Biochemist: The target is a DUF124 domain-containing protein from Reyranella sp.: MQYLGALRGEGTLVGSDGQSFGHVDYDIDGFVSHTKEVVGSGELQMPPEALDLAFGRTDLVLQTEGGLSLALRFSGKRLANGSGAAHVDITAGLPPRQKWRRR

The starting binder is a 122-residue nanobody: QVQLQESGGGSVQAGGSLKLSCAASGRTSSIYSIGWFRQAPGQDREFVATITWGGDTYYADSVKGRFTISRDNAKNTGYLQMNSLKPEDTAVYYCAANEGFAVGSLLRYHYWGQGTQVTVSS

In silico complex, binder last:
């Protein structure tokens, strides 16, 4: 797959019911899939208690301070019990291919 | 902890090939992503390729179609086959590894080798 770059920053994780899971740090790699779609995967860091409540939900959106709304889902095990870090796949809201900057 | 050692660097004429190796030792069962980065004099370190434990591969646009990343999980070793080399590929090549998913974000790679020089003459 072709690597596009990384999106890194802060935001708020919310559910479709309006529930907030609070502050999140994110680091997302973006790349072009074999079907030529822009897709992304990466890591969230958030309070462990909030992650306990959010983990496994399929209706989550990361609202970034930069103004993106990234639909996402958790796609692995938590790194450790009580950890605030988890792996995610981005399902919608990524910038188009031409807007990525390498860092 | 994990230690990484690169090998296979050297000098080659343009159009030639080299194969780099990255041998991992220590807690190697924790390695999910193995990546290659490179740095030419006066330039920032740039992404080349990454392979995940599951075999997914990612390439910088500048090397796609010429370079192939692979890994041998039994030997805890990653490889970078570099074909159709150009003078612009001249750099120090660094192996990197992480316990989780990582592609081109330098900050997510926790383990780094010392680098191996690749020189491509026209």
């Amino acid at each position: 797959m072709q690597y596009l770059g990384a999106l890194r920053g802060e935001g708020t994780l919310v559910g479709s019911d309006g529930q907030s899971f609070g502050h999140v740090d994110y680091d997302i790699d973006g790349f072009v899939s074999h079907t030529k779609e822009v897709v992304g995967s990466g890591e969230l860091q958030m309070p462990p208690e909030a992650l306990d409540l959010a983990f496994g939900r399929t209706d989550l959106v990361l609202q970034t301070e930069g103004g993106l709304s990234l639909a996402l889902r958790f796609s692995g095990k938590r790194l450790a019990n009580g950890s605030g870090a988890a792996h995610v796949d981005i399902t919608a809201g990524l910038p188009p291919r031409q807007k990525w900057r390498r860092r | 902890q994990v230690q990484l050692q690169e090998s296979g660097g050297g000098s080659v004429q343009a159009g030639g090939s080299l194969k780099l190796s990255c041998a991992a030792s220590g807690r190697t069962s924790s390695i999910y992503s193995i990546g290659w980065f490179r740095q030419a004099p006066g330039q920032d370190r740039e992404f080349v390729a990454t392979i995940t434990w599951g075999g997914d591969t990612y390439y910088a646009d500048s090397v796609k179609g010429r370079f192939t990343i692979s890994r041998d999980n039994a030997k805890n070793t990653g490889y970078l086959q570099m074909n159709s080399l150009k003078p612009e590929d001249t750099a120090v090549y660094y192996c990197a590894a992480n316990e989780g998913f990582a592609v081109g974000s330098l900050l997510r790679y926790h383990y780094w080798g010392q680098g191996t020089q690749v020189t491509v003459s026209s």

With residues numbered sequentially along each chain, how does it sit?

Structural biologist: Every structure and every effect on binding here is computed, not measured. CDR3 lies against the target's strands: binder Phe101 touches target Ser41 and His87, binder Val103 rests on target Tyr3 and Asp29, and binder Arg108 forms salt bridges with target Asp27 and Asp29. In CDR2, Thr57 and Tyr59 pair backbones with the target's N-terminus.

Biochemist: The first trial gives the binder arginine in place of Phe101 and leucine in place of Arg108. What happens?

Structural biologist: Predicted affinity rises sharply, and both are carried forward. Arg101 lies against target Phe31 and Ser41, adding backbone hydrogen bonds to Ser41 and His87. Leu108 trades the salt bridges for packing against target Asp27, Asp29, Gly42 and Glu43. Binder Asp56 and His110 gain hydrogen bonds to target His34 and Glu43 respectively, while binder Tyr59 loses its backbone pairing. Broader packing may outweigh the lost bonds, but neither substitution can take the credit alone.

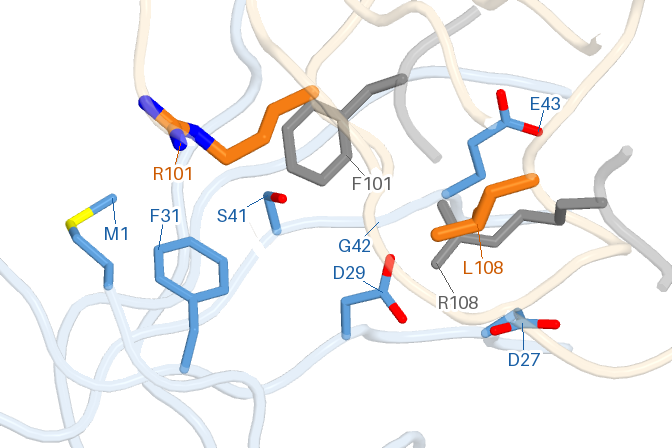
Arginine in place of Phe101 and leucine in place of Arg108 near target Asp27, Phe31 and Ser41, with old side chains gray, new ones orange and target residues blue. Each close-up shows one of several predicted models, with close polar atoms joined by dashes; only those that persist from model to model count as bonds in the text.

Biochemist: What about methionine in place of Glu99?

Structural biologist: The calculation strongly disfavors it relative to the best design so far. Glu99 has no steady target contact, yet the variant cannot be placed reliably. The contacts don't explain this.

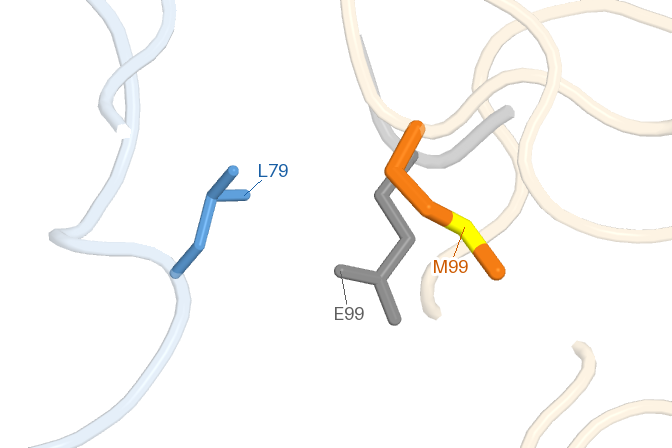
Methionine in place of Glu99, overlaid on the earlier pose near target Leu79.

Biochemist: And lysine in place of Asp56, leucine in place of Gly104 and glycine in place of Leu108?

Structural biologist: Together they are expected to reduce affinity greatly. Beforehand, Asp56 hydrogen-bonds to target His34, the Gly104 backbone bonds to target Asp29, and Leu108 covers the patch around target Gly42. Afterward, no dependable arrangement emerges. Charge reversal, crowding at the glycine or lost packing could each contribute.

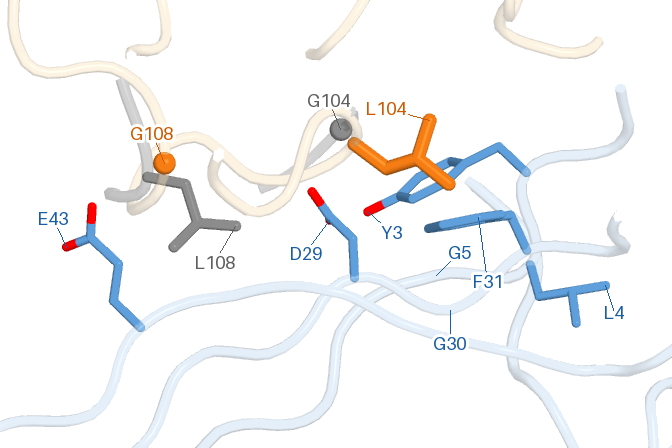
Leucine in place of Gly104 and glycine in place of Leu108, overlaid on the earlier pose near target Tyr3, Asp29 and Glu43.

Biochemist: How does aspartate in place of Glu99 fare?

Structural biologist: Predicted affinity falls steeply. Again there is no steady contact to lose, and the binder's position becomes uncertain. Aspartate keeps the charge and methionine roughly keeps the length, so I infer that both features matter, perhaps for shaping CDR3.

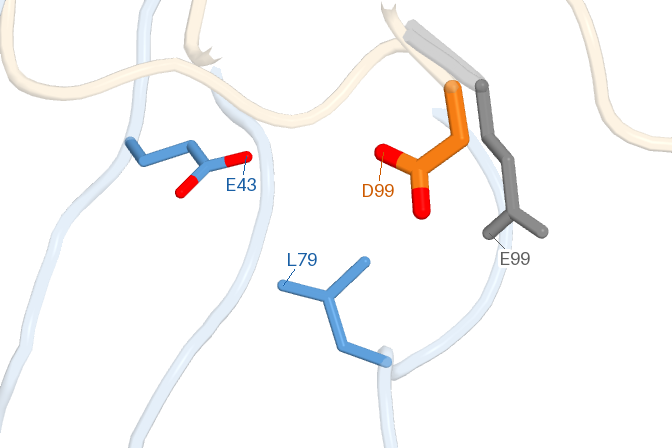
Aspartate in place of Glu99, overlaid on the earlier pose near target Glu43 and Leu79.

Biochemist: What does valine in place of Ser105 do?

Structural biologist: It is heavily disfavored by the calculation. Ser105 hydrogen-bonds to target Arg8 and Asp27, and through its backbone to target Tyr3 and Asp29. With valine, the complex is poorly defined. A branched side chain without a hydroxyl probably suits this polar spot badly.

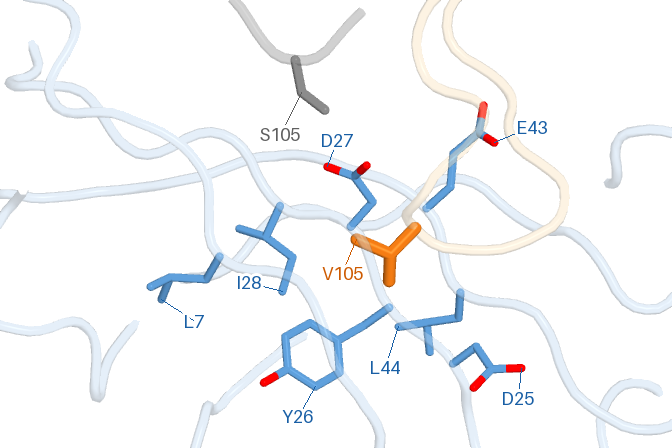
Valine in place of Ser105, overlaid on the earlier pose near target Asp27 and Glu43.

Biochemist: And leucine in place of Arg101?

Structural biologist: That is expected to reduce affinity, so arginine stays. Leucine retains the packing against target Phe31 and Ser41 and the backbone bonds to Ser41 and His87, but binder Asp56 loses its bond to target His34. The local contacts don't explain the preference, which may be indirect.

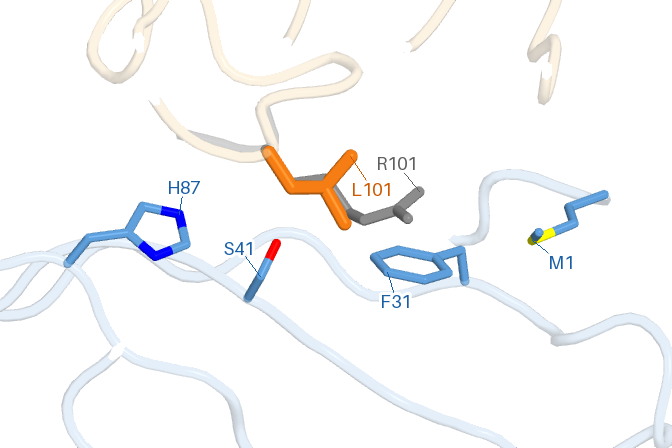
Leucine in place of Arg101, with target Phe31, Ser41 and His87.

Biochemist: What comes of arginine in place of Leu107?

Structural biologist: Predicted affinity rises, making this the best design so far. Leucine simply rests against target Arg8. Arginine keeps that contact and adds a salt bridge to target Asp27, which plausibly outweighs both the nearby positive charge of Arg8 and the loss of its hydrogen bond with binder Ser105.

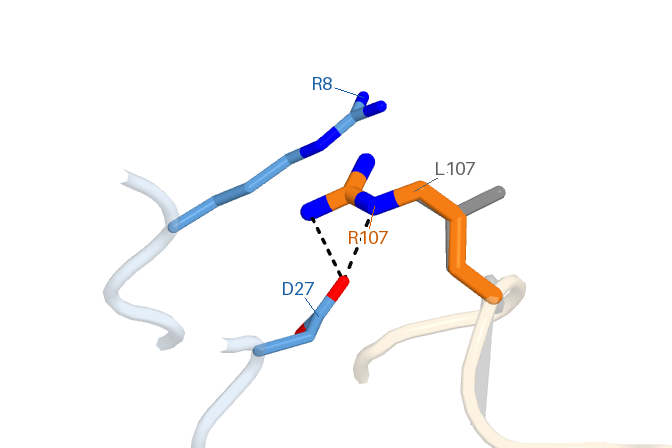
Arginine in place of Leu107, with target Arg8 and Asp27.

Biochemist: Suppose we have phenylalanine in place of Arg101, arginine in place of Leu108 and lysine in place of His110?

Structural biologist: The calculation strongly disfavors that set. Phe101 still packs but lacks the backbone bonds to target Ser41 and His87. Arg108 forms a salt bridge with target Asp27 while leaving Gly42 and Glu43, and Lys110 loses histidine's bond to target Glu43. Binder Tyr59 regains its pairing with the target's N-terminus, apparently too little compensation.

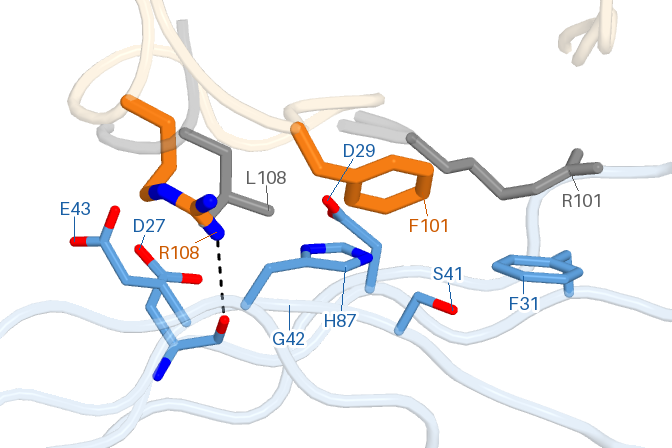
Phenylalanine in place of Arg101 and arginine in place of Leu108, with target Asp27, Ser41, Glu43 and His87.

Biochemist: What about leucine in place of His110?

Structural biologist: Predicted affinity falls. Histidine touches and hydrogen-bonds to target Glu43, whereas leucine makes no lasting contact, suggesting that this carboxylate prefers a polar partner. Bonds from binder Asp56 to target His34, binder Arg101 to target Ser41 and binder Arg107 to target Asp27 also disappear, although binder Gly104 gains one to target Tyr3.

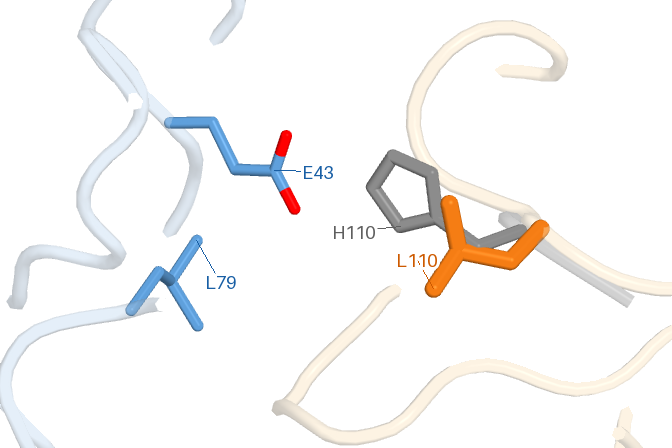
Leucine in place of His110, with target Glu43 and Leu79.

Biochemist: And leucine in place of Thr57, in CDR2?

Structural biologist: Predicted affinity is essentially unchanged, and threonine stays. Either residue hydrogen-bonds to target Met1 backbone to backbone, which probably explains why this side-chain exchange matters little.

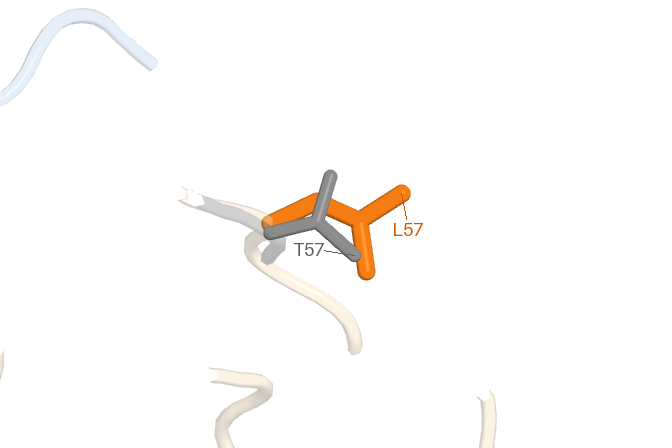
Leucine in place of Thr57, with no target residue near enough to draw.

Biochemist: How about lysine in place of Asp56, tyrosine in place of Gly104 and asparagine in place of Ser105?

Structural biologist: This trial is expected to reduce affinity substantially. The original residues bond to target His34, Asp29 and Asp27, and the variant finds no convincing placement. Larger side chains at 104 and 105 may push the loop off the strand, though the charge reversal at 56 could also be responsible.

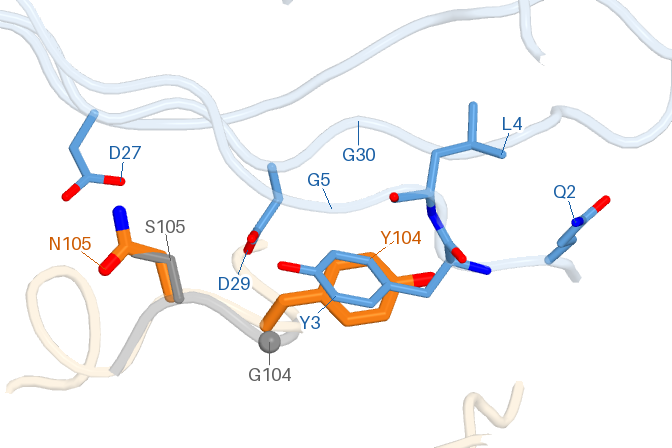
Tyrosine in place of Gly104 and asparagine in place of Ser105, overlaid on the earlier pose near target Tyr3, Asp27 and Asp29.

Biochemist: What follows from asparagine in place of Gly104, lysine in place of Arg107 and phenylalanine in place of Leu108?

Structural biologist: Predicted affinity falls a long way. In the best design so far, Gly104 bonds to target Asp29, Arg107 pairs with target Asp27, and Leu108 lies against both. The new contacts are too uncertain to read. Lysine preserves the charge, so I suspect bulk at 104 or 108, but nothing isolates the cause.

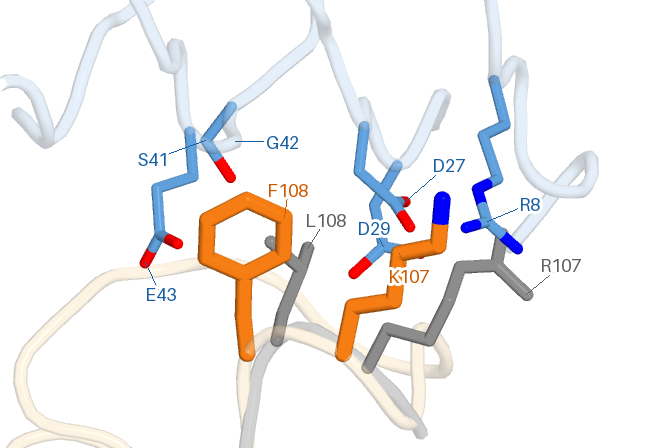
Lysine in place of Arg107 and phenylalanine in place of Leu108, overlaid on the earlier pose near target Arg8, Asp27 and Gly42.

Biochemist: And arginine in place of Ser105 with histidine in place of Leu108?

Structural biologist: The pair is strongly disfavored by the calculation. It removes the hydroxyl that bonds to target Asp27 and the leucine lying over target Gly42 and Glu43, leaving no trustworthy binding geometry. Arginine might seem suited to this acidic surface, but fit may matter more than charge.

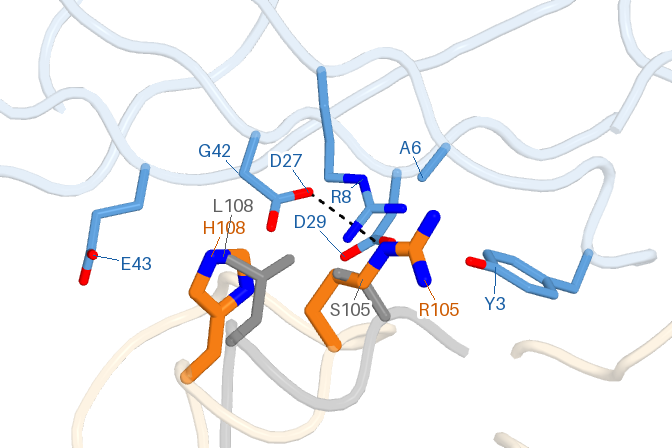
Arginine in place of Ser105 and histidine in place of Leu108, with target Asp27, Asp29 and Glu43.

Biochemist: What about asparagine in place of Gly54, phenylalanine in place of Tyr59 and arginine in place of Gly100?

Structural biologist: They are expected to enhance affinity, and all three are carried forward. Gly100 only grazes target His87, while Arg100 lies against it and hydrogen-bonds to the backbone of target Ser75. Binder His110 also gains contact with target Leu79. Position 54 has no steady contact either way, and Phe59 just brushes target Tyr3. Arginine's reach offers the likeliest explanation, though its effect is not isolated.

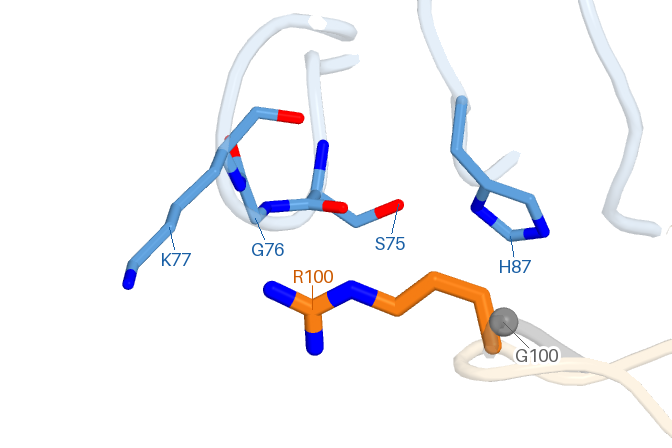
Arginine in place of Gly100, with target Ser75, Gly76, Lys77 and His87.

Biochemist: How do tryptophan in place of Thr57, arginine in place of Val103 and serine in place of His110 fare?

Structural biologist: Predicted affinity falls sharply. Thr57 pairs with the backbone of target Met1, Val103 nestles among target Tyr3, Asp29 and Phe31, and His110 bonds to target Glu43. The variant has no reliable fit. A long, charged residue may disrupt valine's largely aromatic niche, and serine may fall short of Glu43.

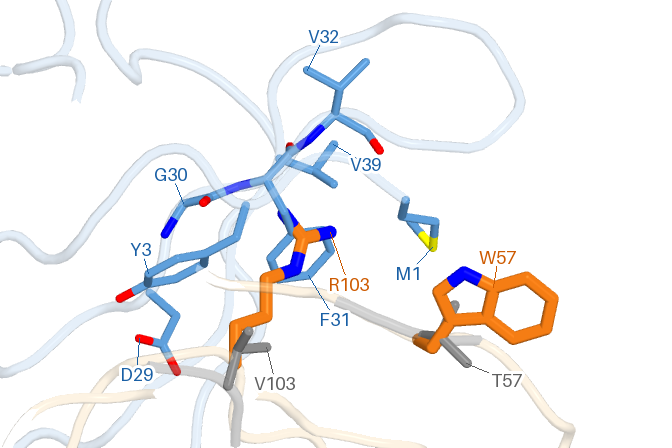
Tryptophan in place of Thr57 and arginine in place of Val103, overlaid on the earlier pose near target Met1, Tyr3 and Phe31.

Biochemist: And glutamate in place of Asp56, glycine in place of Tyr58 and glycine in place of Arg100?

Structural biologist: The calculation disfavors them. Glu56 lacks aspartate's bond to target His34. Removing the Tyr58 ring gives up packing against target Met1, Tyr3 and Phe31, leaving faint contact with Met1. Gly100 loses the bond to target Ser75, and its backbone bonds to target His87 as that of binder Arg101 lets go. Any of these losses could matter.

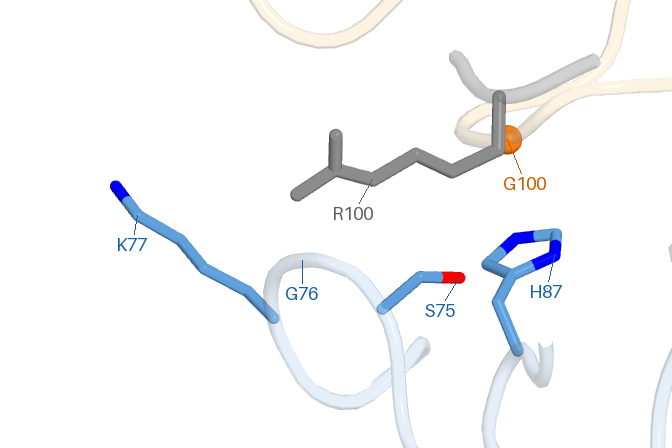
Glycine in place of Arg100, with target Ser75 and His87.

Biochemist: What happens with glutamate in place of Asp56 and valine in place of Leu108?

Structural biologist: They are expected to reduce affinity greatly. Asp56 bonds to target His34 and Leu108 spans target Asp27, Gly42 and Glu43, but the variant's placement is unresolved. Both substitutions conserve chemical character, suggesting that length or shape matters at one or both positions.

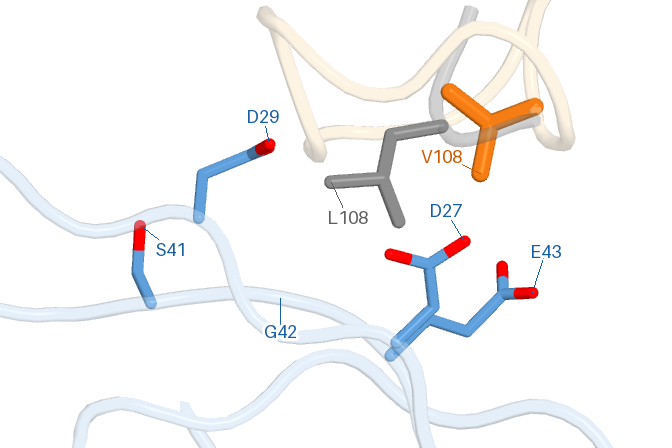
Valine in place of Leu108, with target Asp27, Gly42 and Glu43.

Biochemist: Which design is best overall?

Structural biologist: The one carrying Asn54, Phe59, Arg100, Arg101, Arg107 and Leu108, which has a confidently modelled interface and predicted affinity far above that of the start: QVQLQESGGGSVQAGGSLKLSCAASGRTSSIYSIGWFRQAPGQDREFVATITWNGDTYFADSVKGRFTISRDNAKNTGYLQMNSLKPEDTAVYYCAANERRAVGSLRLYHYWGQGTQVTVSS

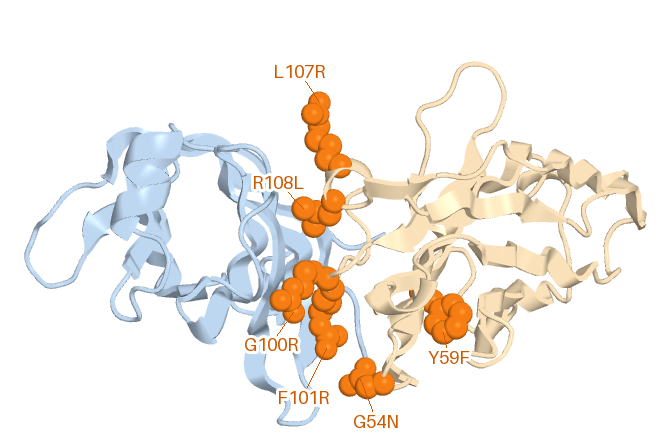
The whole final complex, with the target pale blue, the binder pale orange and side chains that differ from the start as orange spheres.

Biochemist: So what does this target want from a binder?

Structural biologist: The predictions favor a CDR3 fitted closely against the target's strands. At its center, they favor compact, hydrophobic Val103 beside target Tyr3 and Phe31, tiny Gly104 at target Asp29, the small Ser105 hydroxyl at target Asp27, and Leu108 across target Gly42 and Glu43. The evidence for 103, 104 and 108 comes only from combined substitutions.

Around that center, they favor longer polar side chains: Arg100 toward target Ser75 and His87, Arg101 against target Phe31 and Ser41, and His110 bonding to target Glu43. Arg107 is favored too, although its salt bridge to target Asp27 is absent from the final model. Outside CDR3, Asp56 bonds to target His34, aromatic Phe47 and Tyr58 cover the target's N-terminal segment, and position 57 contributes its backbone.

The predictions argue against enlarging binder positions 103 to 105, making 101 or 110 aliphatic, replacing Leu108 just because its surroundings are acidic, and treating binder Glu99 as dispensable because it makes no steady contact.